# Fitting a minibinder to a helix of dihydroneopterin aldolase

A leucine juts from a surface helix of 7,8-dihydroneopterin aldolase from Fibrobacter, with a glycine and a phenylalanine beside it and charged side chains all around. This patch is the target of a 71-residue minibinder. Every structure and binding outcome described here comes from computation, and none has been measured.

Target sequence: MEQGRIRLKDVQFDCIVGILPYERENEQPIILNLTLWLDFAKAAETEDLNESIDYAKLAEELKGFIRLSCFKLVETLVVKTAEYVLEHYPKATAVEVSVAKPKAVPGCLGAEASIKISRD

Starting binder: HIPNAKERRALAAIKELRRIVRAGGKAGATRKQLLALRARLERAIRENPNNRTLFILSEVGVEIVEKMLAN

Modelled complex:
Amino acid sequence: MEQGRIRLKDVQFDCIVGILPYERENEQPIILNLTLWLDFAKAAETEDLNESIDYAKLAEELKGFIRLSCFKLVETLVVKTAEYVLEHYPKATAVEVSVAKPKAVPGCLGAEASIKISRD
Amino acid sequence: HIPNAKERRALAAIKELRRIVRAGGKAGATRKQLLALRARLERAIRENPNNRTLFILSEVGVEIVEKMLAN
């Protein structure tokens, strides 16, 4: 077991995001998806949470970070969120962050931005 | 649930942080205001150890303020 991944799937919450005047004044729903890559071997051997990632805590941290940051661009949101994860979770060797604004564009399922950042 | 005094102080600090961020980050507050806000958020962490949501929001808030102060 060399590299495993943990996913936070379809984390939904309201936040301020976007550049339009309406977006600066009103929260909108977003859908966040996060994938982390890490070595599962030691956690699987020991069953110690300290050898893995507390993804319930991570989800709360990311909701707080995004809701407090009020980003203007979804590009900034995904980059800064990925940097937050790598800074606070050194066991993660790579992270992919996707965010969708499902109600931003009439006639489609919304706009989505995604980035994958690896340590090495 | 009706927030107690400790929870109200945490919520007020969180609300002020959001106001500053929406006003342009460090452009929306003086250094003195940011230092005072950091202290309020640090107090919120100490006062709400068993309120997981407020504890985490206050910790994240401290980091956001510290990044504003560093730049």
């Amino acid at each position: 077991m060399e590299q495993g991944r943990i996913r936070l799937k379809d984390v939904q919450f309201d936040c301020i995001v976007g550049i339009l005047p309406y977006e600066r004044e009103n929260e909108q729903p977003i859908i966040l998806n996060l994938t982390l890559w890490l070595d599962f071997a030691k956690a699987a051997e020991t069953e110690d949470l300290n050898e893995s990632i507390d993804y319930a805590k991570l989800a709360e941290e990311l909701k707080g970070f995004i809701r407090l940051s009020c980003f203007k661009l979804v590009e900034t949101l995904v980059v800064k969120t990925a940097e937050y994860v790598l800074e606070h979770y050194p066991k993660a060797t790579a992270v992919e962050v996707s965010v969708a604004k499902p109600k931003a564009v009439p006639g489609c399922l919304g706009a989505e931005a995604s980035i994958k950042i690896s340590r090495d | 649930h009706i927030p107690n005094a400790k929870e109200r102080r945490a919520l007020a600090a969180i609300k002020e942080l959001r106001r500053i961020v929406r006003a342009g980050g460090k452009a929306g507050a003086t250094r003195k205001q940011l230092l005072a806000l950091r202290a309020r958020l640090e107090r919120a962490i100490r006062e709400n150890p068993n309120n997981r949501t407020l504890f985490i929001l206050s910790e994240v808030g401290v980091e956001i303020v510290e990044k504003m102060l560093a730049n």

The leucine is the target's Leu68. The binder approaches it with helix 1, which also reaches the target's Arg24 and Cys70, and with helix 3, which runs from the target's Glu60 toward His88. Each round makes substitutions in the current lead, the best binder so far, and is judged against it.

## Helix 3 and the face around Phe65

Round 1 makes E63D, shortening a glutamate that hydrogen-bonds to the target's His88 and lies near its Glu87. The change is predicted to improve binding, and the variant becomes the current lead. Asp63 keeps both neighbors and adds packing against target Tyr84, while binder Glu59 gains a salt bridge to target Lys57. These gains may outweigh some lost helix 1 contact with Leu68.

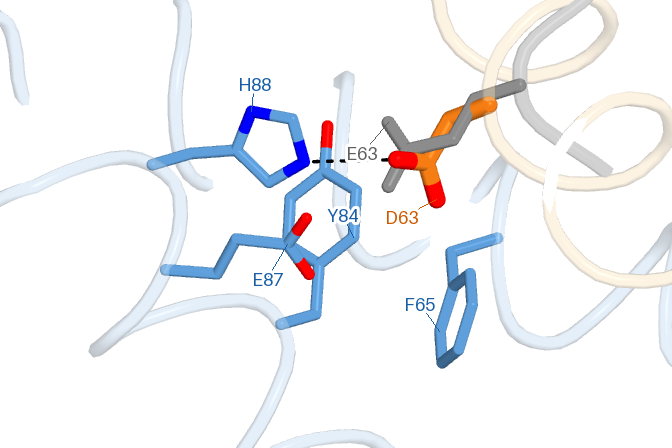
E63D near Tyr84, Glu87 and His88, with the old side chain gray, the new one orange and target residues blue. Each close-up shows one of several predicted models, with close polar atoms joined by dashes; some don't hold up in repeat predictions, and the text doesn't count them.

Round 2 combines L57E and V60A, replacing a leucine that rests on target Gly64 and a valine that meets target Glu61 and Phe65. The pair underperforms badly in silico. No reliable bound arrangement emerges, so the cause is uncertain, though adding charge while removing nonpolar surface plausibly spoils the packing.

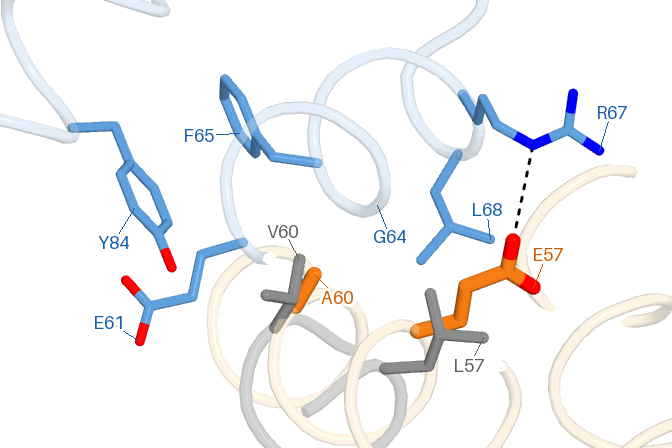
L57E and V60A beside target Glu61, Gly64, Phe65 and Leu68.

Round 3 changes that valine alone, with V60R. The predicted effect is strongly negative. The binder cannot be placed with confidence, perhaps because a long, charged side chain fits poorly against target Phe65.

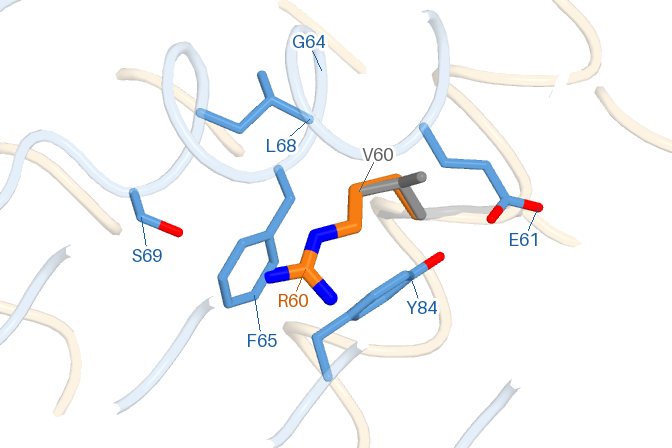
V60R overlaid on the earlier design's pose, near target Glu61, Phe65 and Leu68.

## Both helices around Leu68

In round 4, L17M replaces a leucine that only grazes target Leu68. This is expected to hurt binding. Met17 does settle against Leu68, while the distant salt bridge from binder Glu59 to target Lys57 disappears. The local contacts do not explain the result.

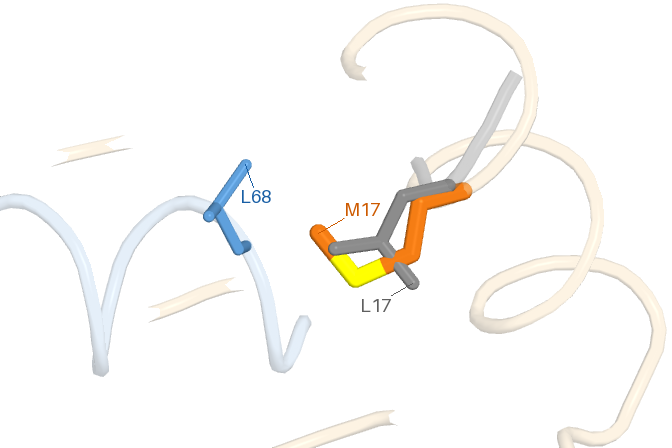
L17M next to target Leu68.

Round 5 tries V60Y on the valine facing target Glu61 and Phe65. It is predicted to impair binding severely, and the model finds no dependable pose. Since tyrosine and arginine differ in chemistry but are both large, limited room is a likely cause.

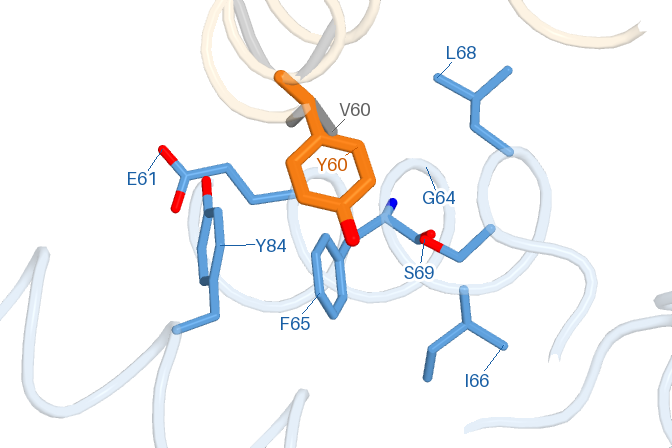
V60Y overlaid on the earlier design's pose, near target Gly64, Phe65 and Tyr84.

Round 6 pairs L17G with L57T, exchanging the leucines near target Leu68 and Gly64, respectively. Predicted binding is about unchanged, so the current lead stays. Gly17 makes no lasting contact, but Thr57 and binder Arg18 lean on Leu68. Binder Thr53 gains a hydrogen bond to target Glu60 as Glu59 loses its salt bridge, so gains and losses may cancel.

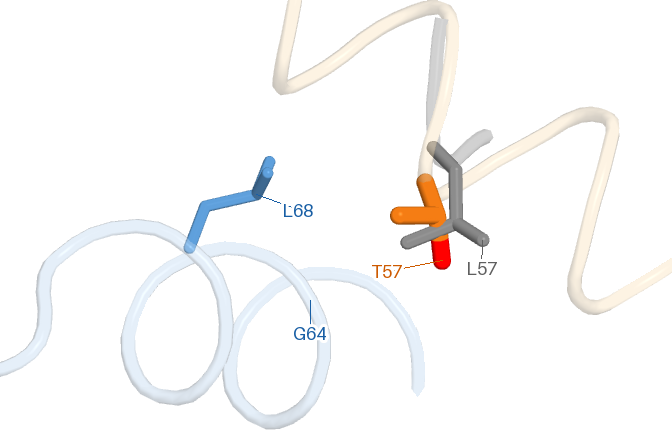
L57T with target Gly64 and Leu68.

## Helix 1 and the patch around Cys70

Round 7 introduces R22A and E59Q. Arg22 hydrogen-bonds to the target's Arg24 backbone, pairs with its Glu25 and touches its Cys70, while Glu59 pairs with target Lys57. The variant underperforms in silico. Neither new residue holds a contact, and either loss could be responsible.

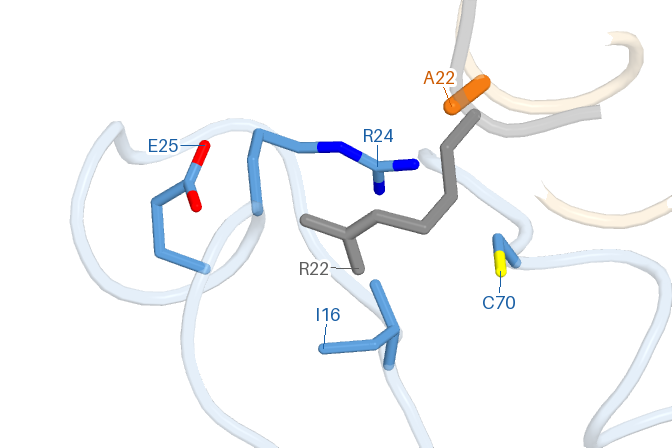
R22A near target Ile16, Arg24, Glu25 and Cys70.

Round 8 replaces the same arginine through R22M and adds N71Q at the binder's tip, which has no stable contact. The predicted effect is positive, and both substitutions join the current lead. Met22 nestles against target Ile16, Arg24 and Cys70, binder Arg18 regains Leu68, and Gln71 stays free. A flexible nonpolar chain probably suits this patch, although the two substitutions are not tested apart.

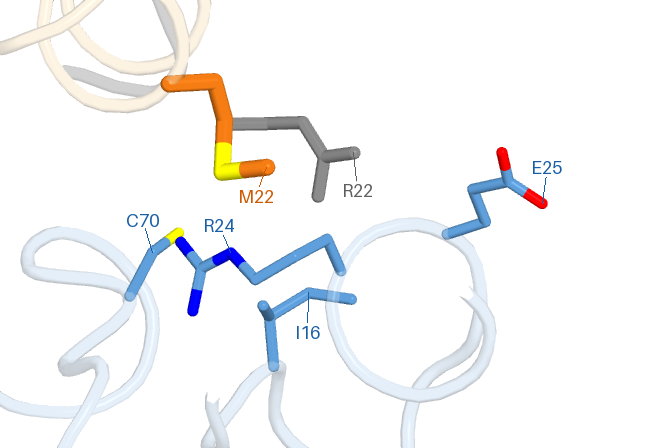
R22M among target Ile16, Arg24, Glu25 and Cys70.

## The two flanks, at Glu27 and Glu60

Round 9 makes R18Y and R52Y. Arg18 forms a salt bridge with target Glu27 and touches Leu68 and Cys70, while Arg52 pairs with target Glu60. The predicted effect is neutral, and neither is kept. Tyr18 retains contact with Cys70 and Tyr52 with Glu60. Relief of the repulsion between Arg18 and target Arg67 may offset the lost salt bridges.

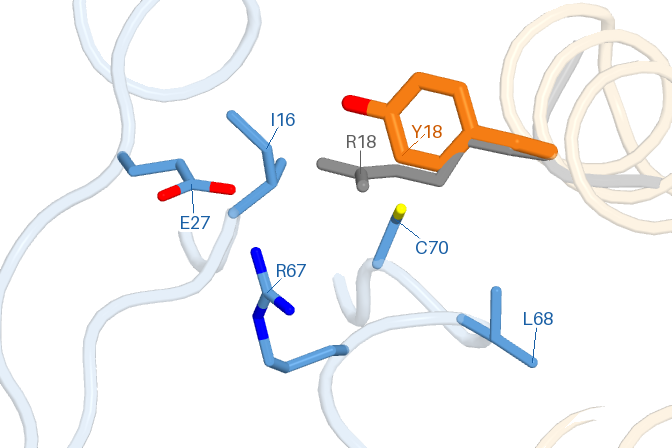
R18Y near target Glu27, Arg67, Leu68 and Cys70.

Round 10 brings R52H and I56R, altering the partner of target Glu60 and an isoleucine lying across Glu60 and Glu61. Together they are predicted to impair binding. His52 loses touch with the target, and Arg56 keeps both glutamate contacts but comes close to target Lys57. The missing salt bridge and the new repulsion could both contribute.

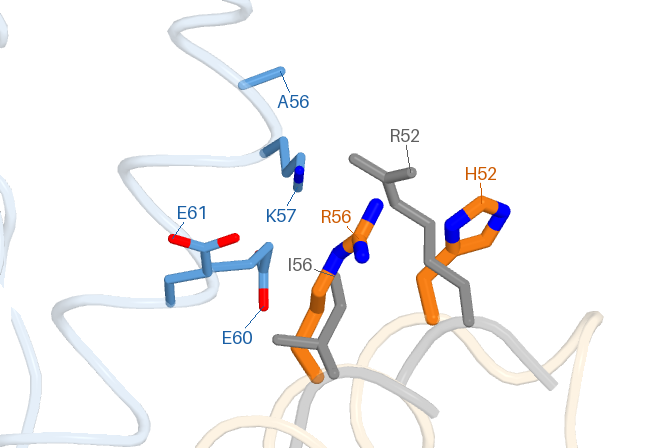
R52H and I56R beside target Lys57, Glu60 and Glu61.

In round 11, R18H replaces the partner of target Glu27, and M22W replaces the methionine on target Ile16, Arg24 and Cys70. The combination is expected to hurt greatly. His18 keeps only Leu68, while Trp22 trades the methionine's packing for a hydrogen bond to the Arg24 backbone and contact with target Glu25. Helix 1 seems to lose much of its grip.

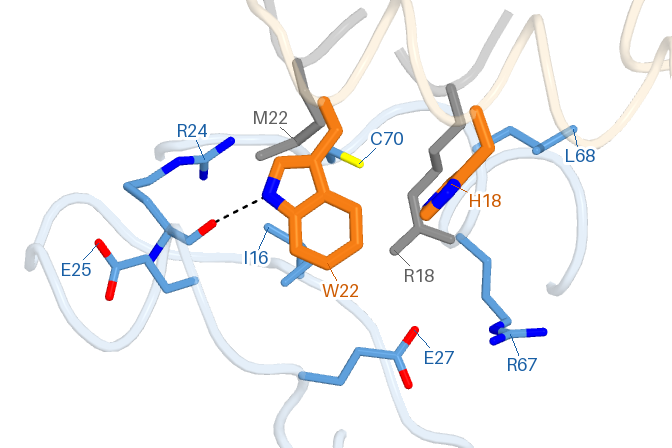
R18H and M22W near target Arg24, Glu25, Glu27 and Leu68.

Round 12 tests I56P, at the isoleucine on target Glu60 and Glu61, with K67Y, at a lysine paired with target Glu87. This variant underperforms by a wide margin in silico. Pro56 touches target Lys57 and Glu60, but Tyr67 finds no partner and binder Arg52 loses its salt bridge. Proline lacks a backbone amide hydrogen and may also distort helix 3.

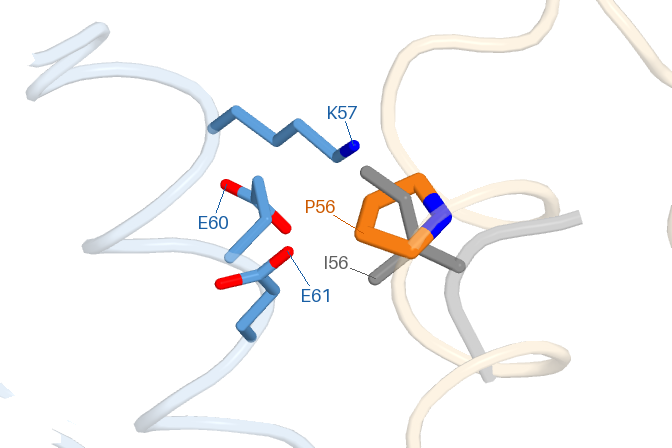
I56P beside target Lys57, Glu60 and Glu61.

Round 13 applies M22W alone to the methionine on target Ile16, Arg24 and Cys70. The predicted effect is again strongly negative, so this substitution suffices for a loss like that of round 11. Trp22 offers only a hydrogen bond to the Arg24 backbone. Its rigid ring probably cannot follow the surface as methionine does.

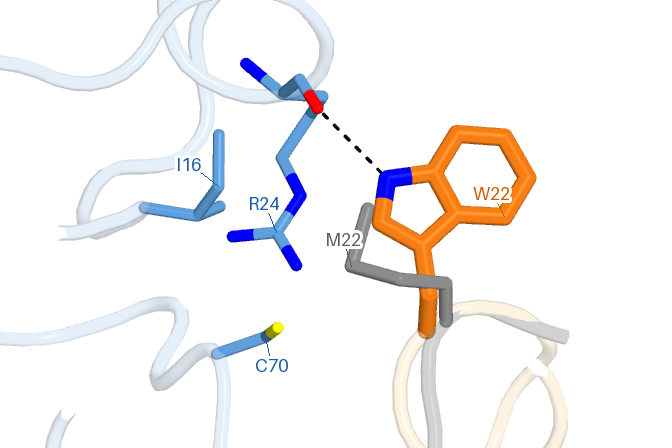
M22W with target Ile16, Arg24 and Cys70.

## Along helix 3, from Glu87 to Glu60

Round 14 joins I64L to K67D. Ile64 sits against target Phe65 and Leu68, and Lys67 pairs with target Glu87. The substitutions are predicted to impair binding. Leu64 keeps the same neighbors, whereas Asp67 has no steady partner, making the lost salt bridge the likelier cause.

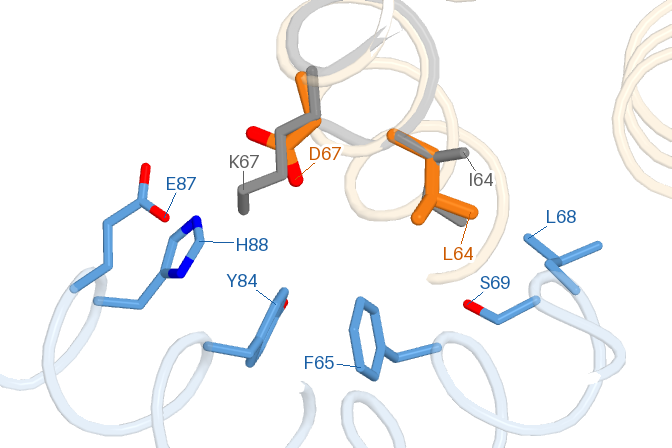
I64L and K67D near target Phe65, Leu68 and Glu87.

Round 15 makes M22D, at the methionine on the target's Ile16 patch, and R52W, at the arginine paired with target Glu60. They are expected to hurt. Asp22 forms a salt bridge with target Arg24, and Trp52 spreads over target Ala56, Lys57 and Glu60. These contacts apparently fail to replace the methionine's packing and the arginine's charge pairing.

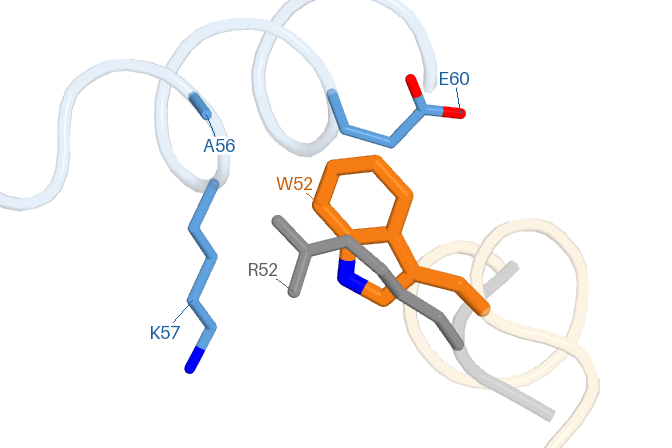
R52W beside target Ala56, Lys57 and Glu60.

Round 16 returns to the valine on target Glu61 and Phe65 with V60M. In silico, it underperforms severely. Met60 reaches target Gly64, Phe65 and Tyr84, while binder Arg52 separates from Glu60. Even a flexible nonpolar chain may be long enough here to displace the helix.

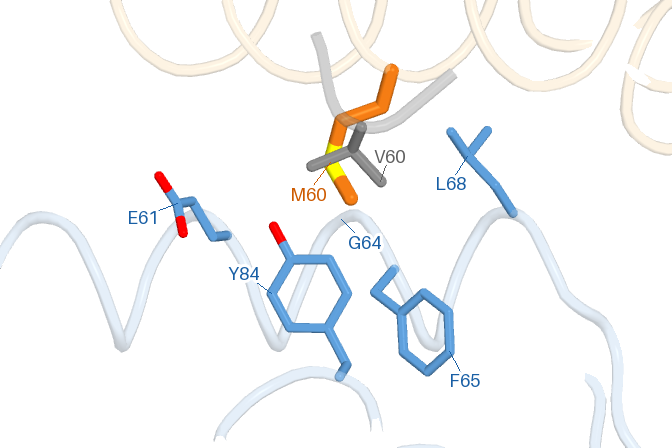
V60M among target Gly64, Phe65 and Tyr84.

In round 17, I56V trims the isoleucine lying on target Glu60 and Glu61. Predicted binding holds level, and the current lead keeps isoleucine. Val56 touches the same residues, suggesting that the extra carbon adds little.

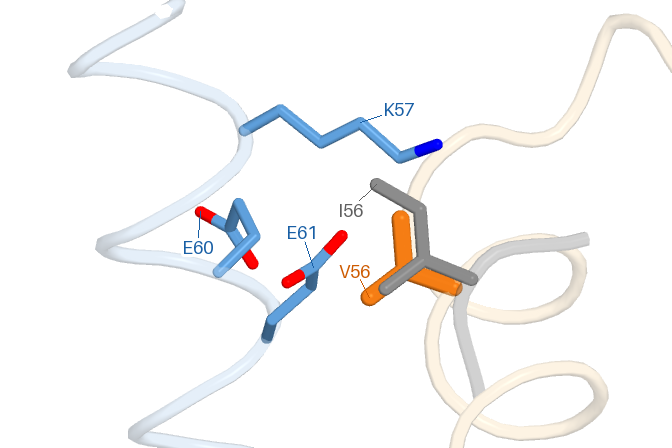
I56V near target Lys57, Glu60 and Glu61.

## Leu68 and the His88 edge

Round 18 combines V21M and L57T. Val21 contacts target Ser69 and Cys70, and Leu57 now contacts target Gly64 and Leu68. The variant outperforms the current lead in silico and replaces it. Met21 meets Leu68 and Ser69, and Thr57 meets Leu68, as do binder Leu17 and Val60. Binder Arg18 gains a hydrogen bond to the target's Arg67 backbone, while Arg52 lets go of Glu60. Fuller enclosure of Leu68 is a plausible reason, though neither substitution can take sole credit.

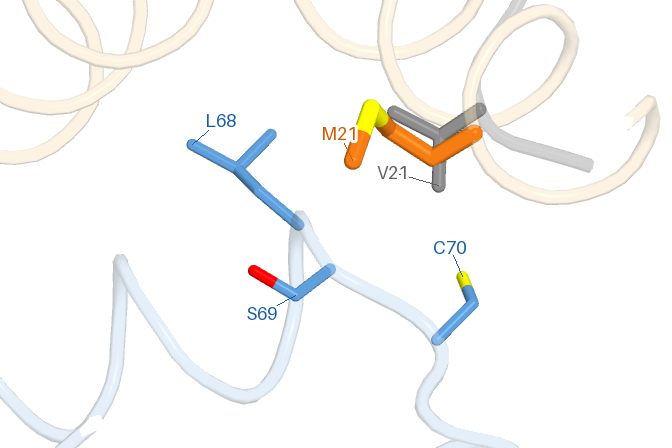
V21M beside target Leu68, Ser69 and Cys70.

Round 19 makes D63E, lengthening the aspartate that hydrogen-bonds to target His88 near Glu87. It is expected to make little difference, and Asp63 stays. Glu63 has the same partners, so the advantage of aspartate in round 1 may depend on the surrounding design.

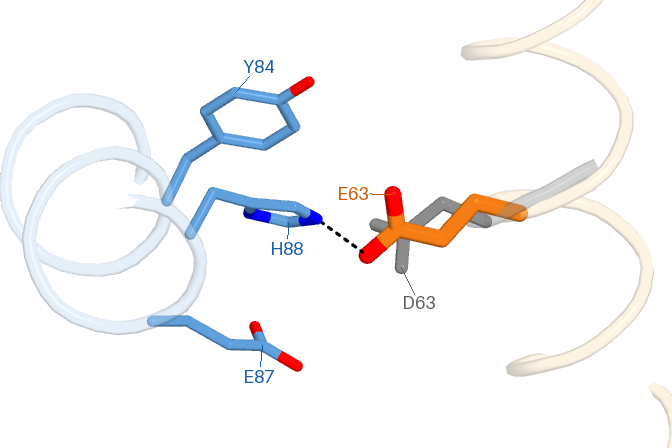
D63E near target Tyr84, Glu87 and His88.

## The whole interface

The best design is the round 18 variant, carrying V21M, R22M, L57T, E63D and N71Q. It is predicted to bind far better than the start, and its interface is modelled with confidence.

Final binder: HIPNAKERRALAAIKELRRIMMAGGKAGATRKQLLALRARLERAIRENPNNRTLFITSEVGVDIVEKMLAQ

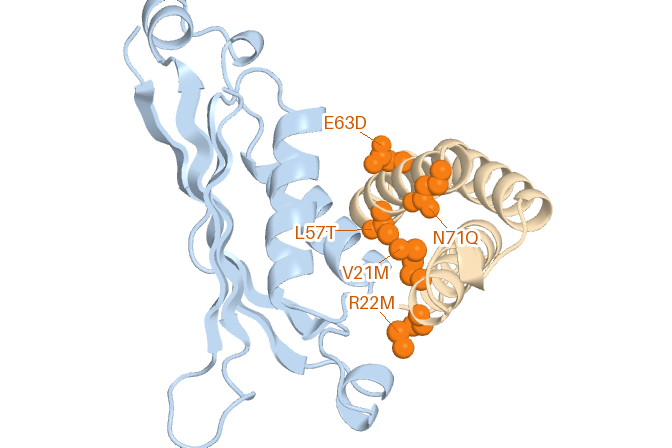
The final complex, with the target pale blue, the binder pale orange and side chains that differ from the start as orange spheres.

The predictions favor a binder that surrounds the target's Leu68 with largely nonpolar surface, here supplied by Leu17, Arg18, Met21, Thr57, Val60 and Ile64. Binder position 60, facing target Phe65, appears to need a compact hydrophobic residue: valine fares far better than arginine, tyrosine or methionine. At position 22, the models prefer a flexible methionine against target Ile16, Arg24 and Cys70. Position 56 accepts either isoleucine or valine.

At the rim, the favored designs keep an acidic residue at position 63 to hydrogen-bond with target His88, and Lys67 to pair with target Glu87. The salt bridges of binder Arg18 and Arg52 look more negotiable. The clearest things to avoid are larger side chains at position 60 and tryptophan at 22, followed by methionine at 17. Proline or arginine at 56, glutamate at 57, alanine at 60, alanine or aspartate at 22, and loss of Lys67 also accompany weaker predicted binding, though each is seen only alongside another substitution.